# Shaping a Minibinder for a Bacterial Dehydratase

The target is 3-hydroxyacyl-[acyl-carrier-protein] dehydratase from Bacteroidota.

Target sequence: MSIAKDILPYIPQRPPFVMVQTLERSDDSGAATQFTVMEDNILVADGYLKEPGLVENIAQTAAARIGYICKQENKPVPVGFIGAVQQLKINRLPAVGEMLETSIHIKNQVFNATIVDGAITINGDVIASCEMRIFVAG

Starting binder: NIKTKLILLIAALFNALNPPARKFLLAEFKDIDPELGSRFEKAAEIAIKYAKGEITPEEYKEGRDEFREIYRELEKQ

Modelled complex:
């Protein structure tokens, strides 16, 4: 059961920049989201969500975890940014109609930086993964 | 490689809502590929205006179509 059917309260992005749809899990170890690829998405071309969309999907999953924590503490959702992406592996691009199941796992937190492992699966098959460093303002 | 750098820059630009951060990322994009970076900048401005309610859905579709052409050019590299 999703913990948030609408992810917008937990991320700073707004349409057409949104690359996550529902928050499935958010805790001290990580987070998980779902996202169905739609034909009208700004990062879709020729029936597929392109590589930047996969990277942004992982980043917005990490942002949603931070946003969920902030909302529980009655704090504003902070602005974050991708500081680094390492070990990016993309096995295939998802087609329109496919649902991305994305998870992130917290590896380390140092000052205002969070380092995560992110992975995207479709029907149990990993289609992309990376290590990502996220910085949060404030 | 160059394609990977451009992919990561595009993702970071979609993540950046702060104008100074976006300006620096666009400059880096243009240093790598000036023509594609300029096209991306114009398309991104249209998408940002749409997010703010400043342009019509038809004007937004023009910017979205340009993103699709940009991604096709990246695939050729």

Every structure and binding outcome here is a computer prediction, not a laboratory measurement.

## Round 1

Does the starting binder, our baseline, gain or lose affinity with Ile48 to Val and Phe67 to Asp?

Prediction: It loses a great deal, and the baseline stands.

In the baseline, binder Ile48 rests on target Phe17, and binder Phe67 on target Ile42. The variant cannot be placed reliably, so its contacts are unknown. A carboxylate beside a greasy isoleucine is probably costly, though the shorter valine may contribute.

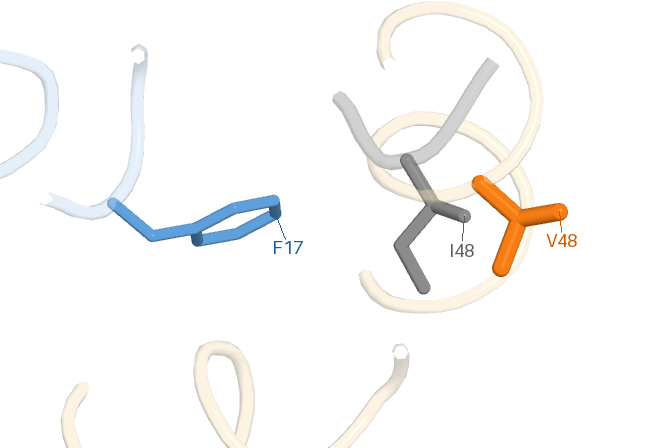
Ile48 to Val near target Phe17, overlaid on the baseline pose, with the old side chain gray, the new orange and the target blue. Each close-up shows one of several predicted models, with close polar atoms joined by dashes; the discussion ignores those that don't recur across predictions.

## Round 2

Imagine the baseline with Ile7 to Arg and Glu75 to Asn. How would its affinity compare?

Prediction: Much lower, so neither change is kept.

Binder Ile7 lies against target Glu51 and Pro52, whereas arginine keeps only Glu51. Binder Asn15 also loses its hydrogen bond to target Glu56. Asn75 removes a negative charge near target Glu51, but any relief is apparently outweighed.

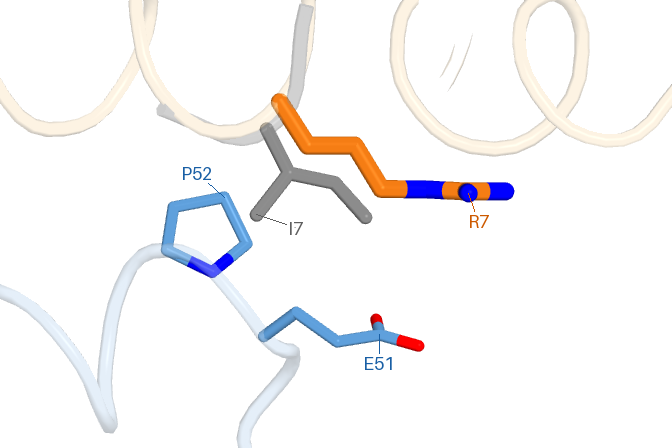
Ile7 to Arg beside target Glu51 and Pro52.

## Round 3

What is the verdict on Ala47 to Glu and Phe67 to Thr?

Prediction: Strongly detrimental, and both are dropped.

Binder Ala47 and Phe67 meet target Phe17 and Ile42, respectively. No trustworthy bound arrangement emerges for the variant. Plausibly, polar groups pay to shed water against these nonpolar residues and get little back.

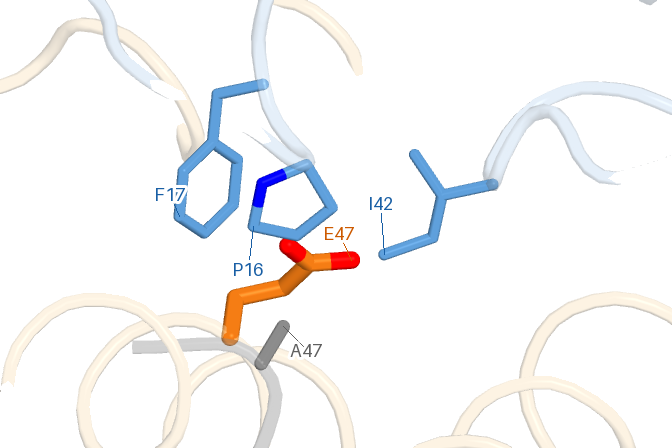
Ala47 to Glu, overlaid on the baseline pose, with target Pro16, Phe17 and Ile42.

## Round 4

Is Leu8 to Arg with Ile10 to Tyr a gain, a loss or neutral for binding?

Prediction: A loss, leaving the baseline unchanged.

Binder Leu8, in helix 1, sits on target Val55 and Val85, while arginine only grazes target Val85 and Leu88. Binder Tyr10 keeps isoleucine's contact with target Pro52 and reaches target Leu43, but binder Tyr71 trades that leucine for the proline. Poorer coverage of the valines is a likely cost.

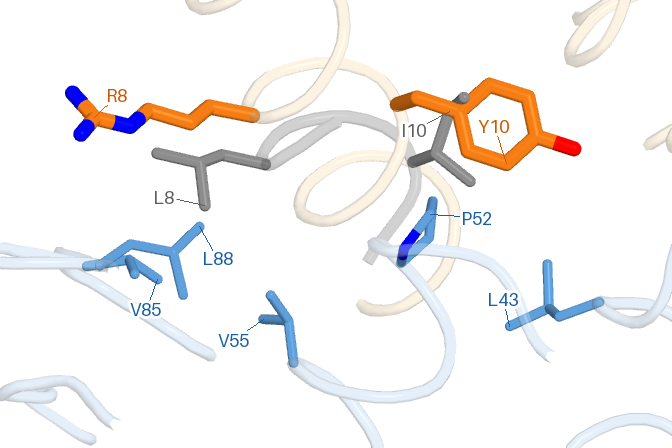
Leu8 to Arg and Ile10 to Tyr among target Leu43, Pro52, Val55, Val85 and Leu88.

## Round 5

Does the binder gain or lose affinity with Phe14 to Leu, Ala16 to Pro and Pro57 to Glu?

Prediction: It gains, and all three enter the baseline.

In the loop after helix 1, binder Leu14 keeps target Phe17 and Leu43 but gives up Met19, Ile42 and Glu56. Binder Pro16 meets target Phe17, where alanine had no lasting contact. Position 57 stays off the interface.

Elsewhere, binder Lys3 forms a salt bridge with target Glu51, and binder Leu17 reaches target Val79. Binder Asn15 leaves target Ile82 and moves its hydrogen bond from target Glu56 to the Gly80 backbone. Proline may steady the loop, but the credit cannot be divided.

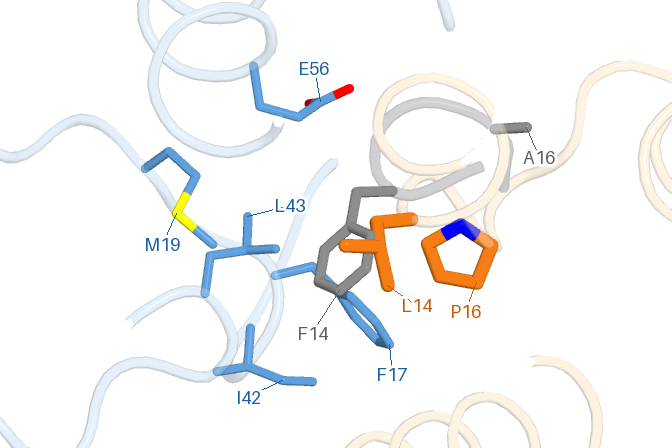
Phe14 to Leu and Ala16 to Pro with target Phe17, Met19, Ile42, Leu43 and Glu56.

## Round 6

Suppose this baseline takes Ala47 to Val and Ala51 to Gln. Where does its affinity go?

Prediction: Lower, so both alanines stay.

These helix 3 alanines touch target Phe17. Their replacements meet target Pro16 instead, and Gln51 hydrogen-bonds to the backbone of target Arg14. Meanwhile, binder Leu8 and Ala11 come away from target Val55, suggesting that bulk here tilts helix 1 out of place.

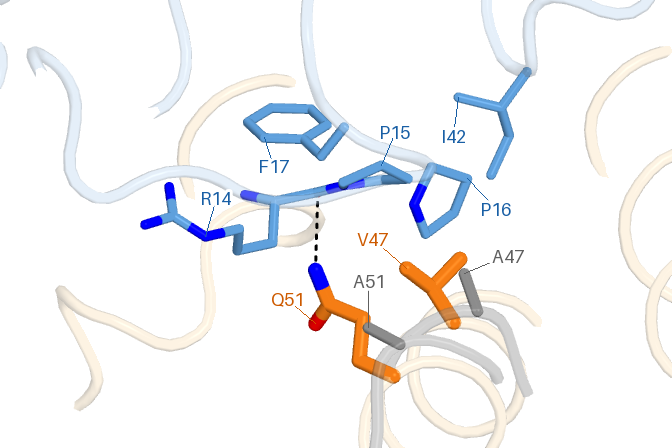
Ala51 to Gln and Ala47 to Val near target Arg14, Pro16 and Phe17.

## Round 7

Your verdict on Ile7 to Trp, Ala11 to Ile and Leu14 to Tyr?

Prediction: Severely detrimental, and none is kept.

Binder position 7 moves from target Glu51 and Pro52 to Val55 and Leu88. Ile11 has no stable contact, where alanine touched target Pro52 and Val55. Tyr14 keeps target Phe17 but exchanges Leu43 for Gln13 and Glu56. Binder Leu8 also loses the target valines, so this face looks overfilled.

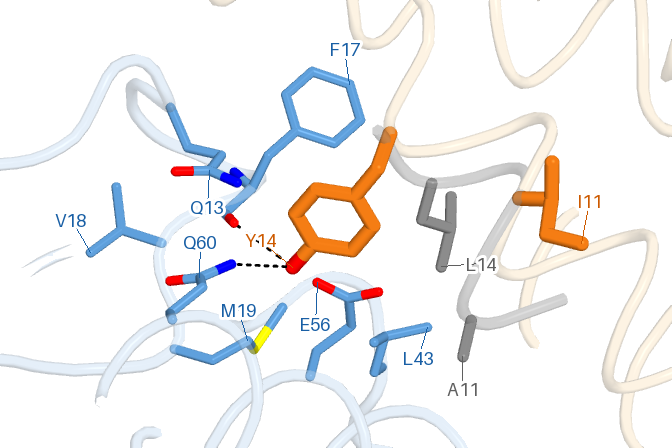
Leu14 to Tyr and Ala11 to Ile with target Gln13, Phe17, Leu43 and Glu56.

## Round 8

How would you label Leu14 to Phe, Leu17 to Ala and Leu74 to Ile: gain, loss or neutral?

Prediction: Loss, and the leucines remain.

Binder Phe14 recovers target Met19, Ile42 and Glu56, yet binder Pro16 leaves target Phe17. Binder Ala17 keeps target Val79 but no longer reaches Pro12, and position 74 makes no regular contact either way. Broader contact at one position need not improve the whole design.

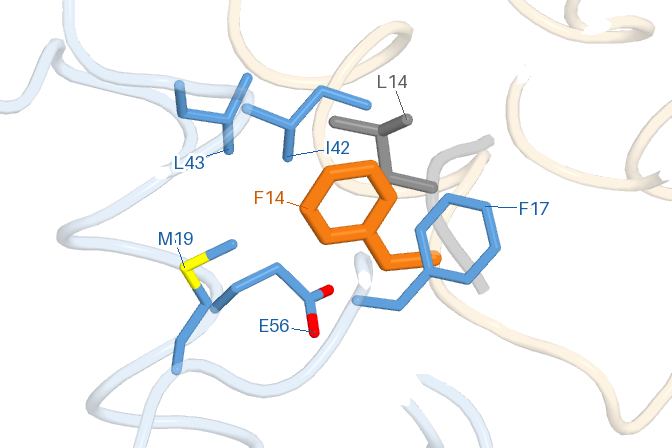
Leu14 to Phe with target Phe17, Met19, Ile42, Leu43 and Glu56.

## Round 9

Is affinity gained or lost with Leu8 to Gln and Ala47 to Leu?

Prediction: Lost, by a wide margin, so the baseline holds.

Binder Gln8 merely skims target Ile82 through Val85, where leucine covered Val55 and Val85. Leu47 keeps target Phe17 and adds Ile42, but binder Arg64 loses its hydrogen bond to the backbone of target Asp40. Polarity at 8 and crowding at 47 are both plausible causes.

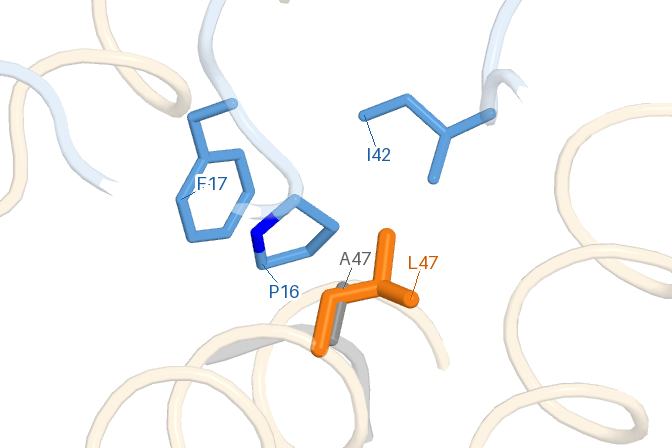
Ala47 to Leu beside target Pro16, Phe17 and Ile42.

## Round 10

Picture the binder with Ala11 to Trp, Leu14 to Ile and Tyr60 to Ile. How does its affinity compare with the baseline's?

Prediction: Far lower, and all are discarded.

In the baseline, binder Ala11 meets target Pro52 and Val55, Leu14 meets target Phe17 and Leu43, and Tyr60 meets target Pro16. The variant's placement is too uncertain to read, though tryptophan may simply not fit in alanine's space.

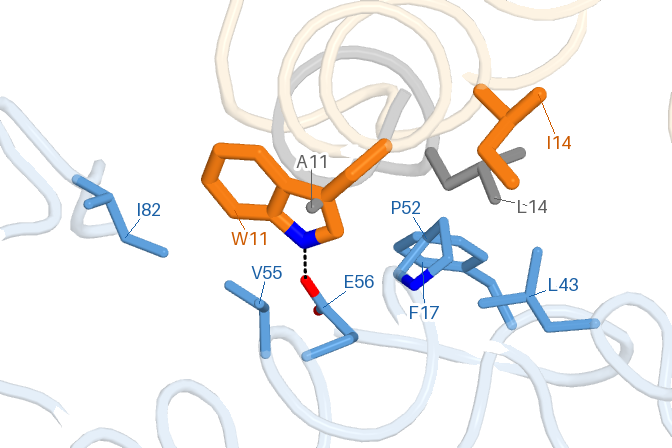
Ala11 to Trp and Leu14 to Ile with target Phe17, Leu43, Pro52 and Val55.

## Round 11

What verdict do Asn18 to Glu and Pro20 to Glu earn?

Prediction: Beneficial, and both join the baseline.

Neither binder position holds a target contact before or after, so direct contacts cannot explain this. Nearby, binder Asn15 exchanges its hydrogen bond to target Gly80 for bonds to Gln13 and Glu56. Binder Pro16 shifts from target Phe17 to Pro12, which binder Leu17 releases. The loop may be settling into a better position.

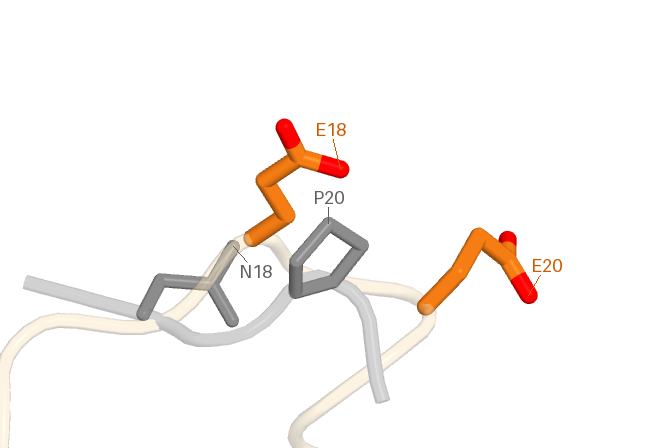
Asn18 to Glu and Pro20 to Glu, with no target residue near enough to draw.

## Round 12

Gain, loss or neutral for Leu25 to Phe with Ile48 to Ala?

Prediction: Loss, so neither carries forward.

Binder Ala48 scarcely reaches target Phe17, which isoleucine pressed against. That thinner nonpolar contact could account for the result. Position 25 stays clear of the target, though phenylalanine might disturb the binder's own fold.

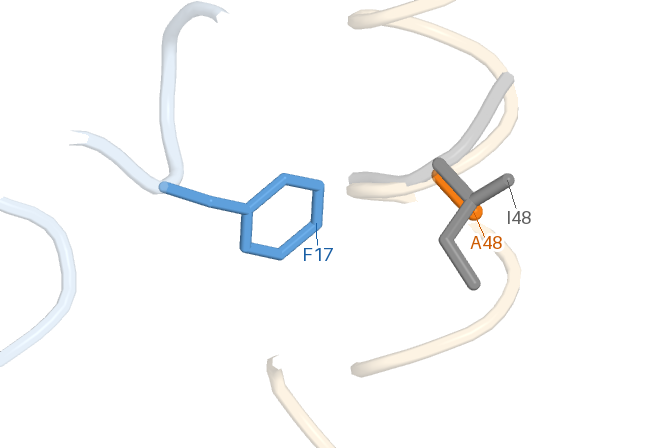
Ile48 to Ala beside target Phe17.

## Round 13

Do Leu8 to Phe and Ile10 to Leu raise or lower affinity?

Prediction: They lower it sharply and are set aside.

Binder Phe8 keeps target Val85 but swaps Val55 for Ile82 and Gly83. Leu10 touches target Pro52 as isoleucine did, while binder Pro16 loses target Pro12 and Gln13. Both replacements are hydrophobic, so shape seems to matter too.

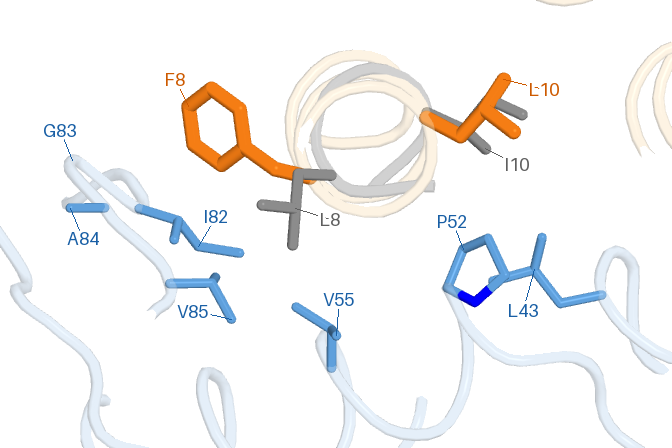
Leu8 to Phe and Ile10 to Leu with target Pro52, Val55, Ile82, Gly83 and Val85.

## Round 14

Imagine changing only Ala47 to Tyr and Tyr60 to Phe. How would affinity compare?

Prediction: Far below the baseline, which stays.

Binder Tyr47 retains target Phe17, binder Phe60 retains target Pro16, and both add target Ile42. However, binder Ile48 loses target Phe17, and binder Pro16 loses target Pro12 and Gln13. The large ring at 47 may wedge the surfaces apart.

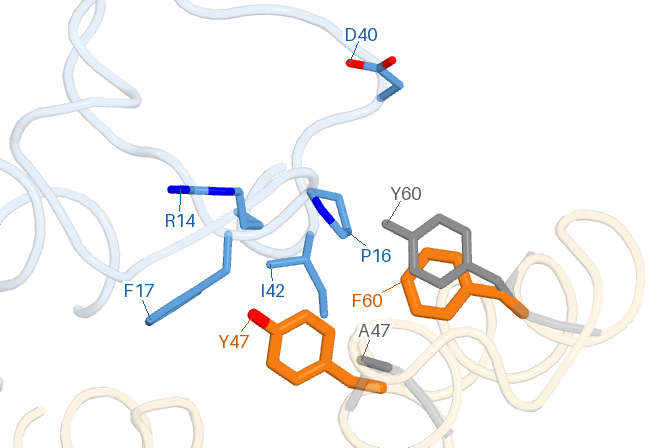
Ala47 to Tyr and Tyr60 to Phe near target Pro16, Phe17 and Ile42.

## Round 15

And the verdict on Ile7 to Tyr with Phe67 to Lys?

Prediction: Highly detrimental, and neither is adopted.

Binder Ile7 had lain on target Glu51 and Pro52, and Phe67 on target Ile42. Without a dependable model of the new complex, we can only suspect excess bulk at 7, a buried charge at 67, or both.

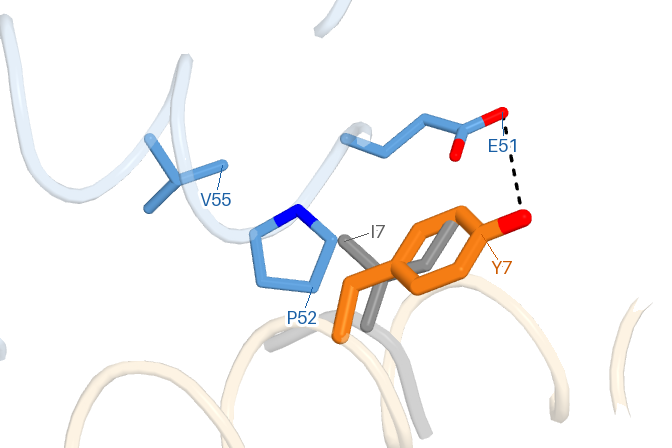
Ile7 to Tyr with target Glu51, Pro52 and Val55.

## Round 16

Which label fits Ala11 to His with Tyr50 to Val: gain, loss or neutral?

Prediction: A large loss, so the baseline continues.

Binder His11 hydrogen-bonds to target Glu56 and the Ile82 backbone, but abandons target Pro52 and Val55. Val50, like tyrosine, touches target Pro16. Binder Leu8 loses target Val55 and Val85, and Leu14 loses target Leu43. The new hydrogen bonds apparently cannot repay the disrupted nonpolar fit.

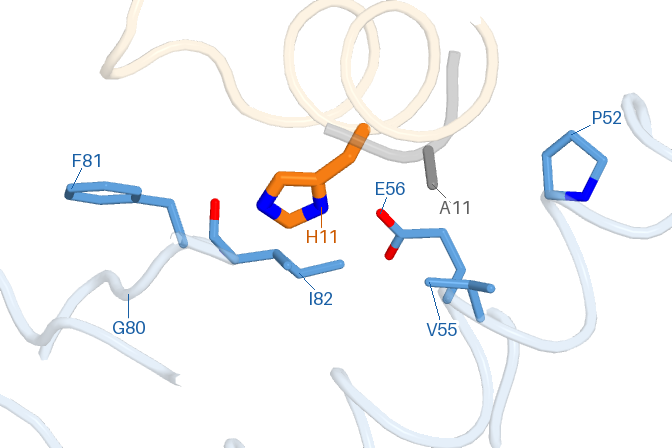
Ala11 to His among target Pro52, Val55, Glu56 and Ile82.

## Round 17

Does the binder gain or lose affinity with Phe67 to Ile and Tyr71 to Met?

Prediction: It gains, and both changes are kept.

In helix 4, binder Ile67 preserves the nonpolar contact with target Ile42. Met71 keeps tyrosine's partners, target Leu43 and Lys50, and adds Pro52. Binder Arg68 gains a hydrogen bond to the backbone of target Asn41, and Arg72 settles against target Asp46. Replacing the rings may let the helix seat more closely, although neither change is tested alone.

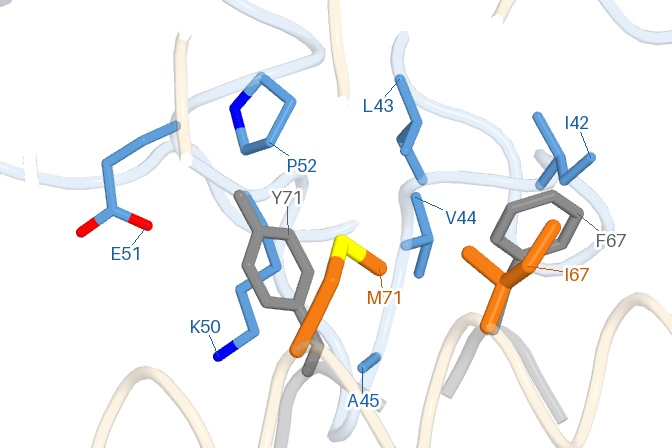
Tyr71 to Met and Phe67 to Ile with target Ile42, Leu43, Lys50 and Pro52.

## The best design

The best design combines the changes of rounds 5, 11 and 17, and is predicted to bind far better than the start.

Final binder: NIKTKLILLIAALLNPLEPEARKFLLAEFKDIDPELGSRFEKAAEIAIKYAKGEITEEEYKEGRDEIREIMRELEKQ

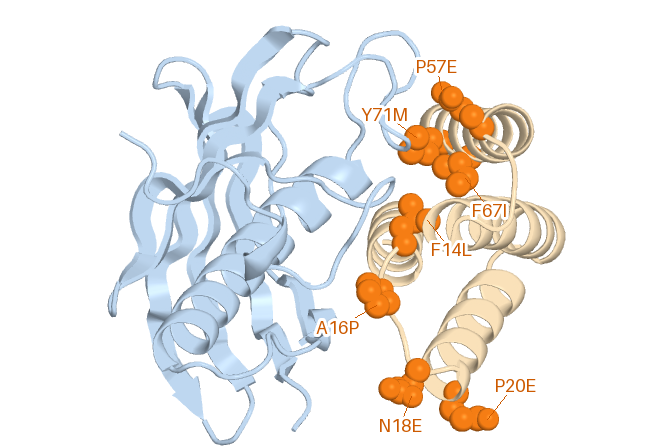
The whole final complex, with the target pale blue, the binder pale orange and side chains that differ from the start as orange spheres.

## What does this target want?

Since changes always came in groups, preferences at single positions are inferences. Against target Pro52, Val55 and Val85, the predictions favor aliphatic binder residues: Ile7, Leu8, Ile10 and a small Ala11. Around target Phe17, they favor small Ala47 and Ala51 beside a full-sized Ile48, with binder Tyr50 and Tyr60 on target Pro16.

In the binder's loop, they favor Leu14 and Pro16, with Asn15 bonding to target Gln13 and Glu56, perhaps helped indirectly by binder Glu18 and Glu20. Along helix 4, they favor nonpolar Ile67 and Met71 over target Ile42 and Leu43. Alongside these, binder Arg64 and Arg68 bond to the target backbone, while Arg72 and Glu75 form salt bridges with target Asp46 and Lys50, respectively.

The predictions argue against enlarging binder positions 7, 11, 47 or 51, shortening 48, placing a ring at 8, or putting polar or charged groups at 8 or 67.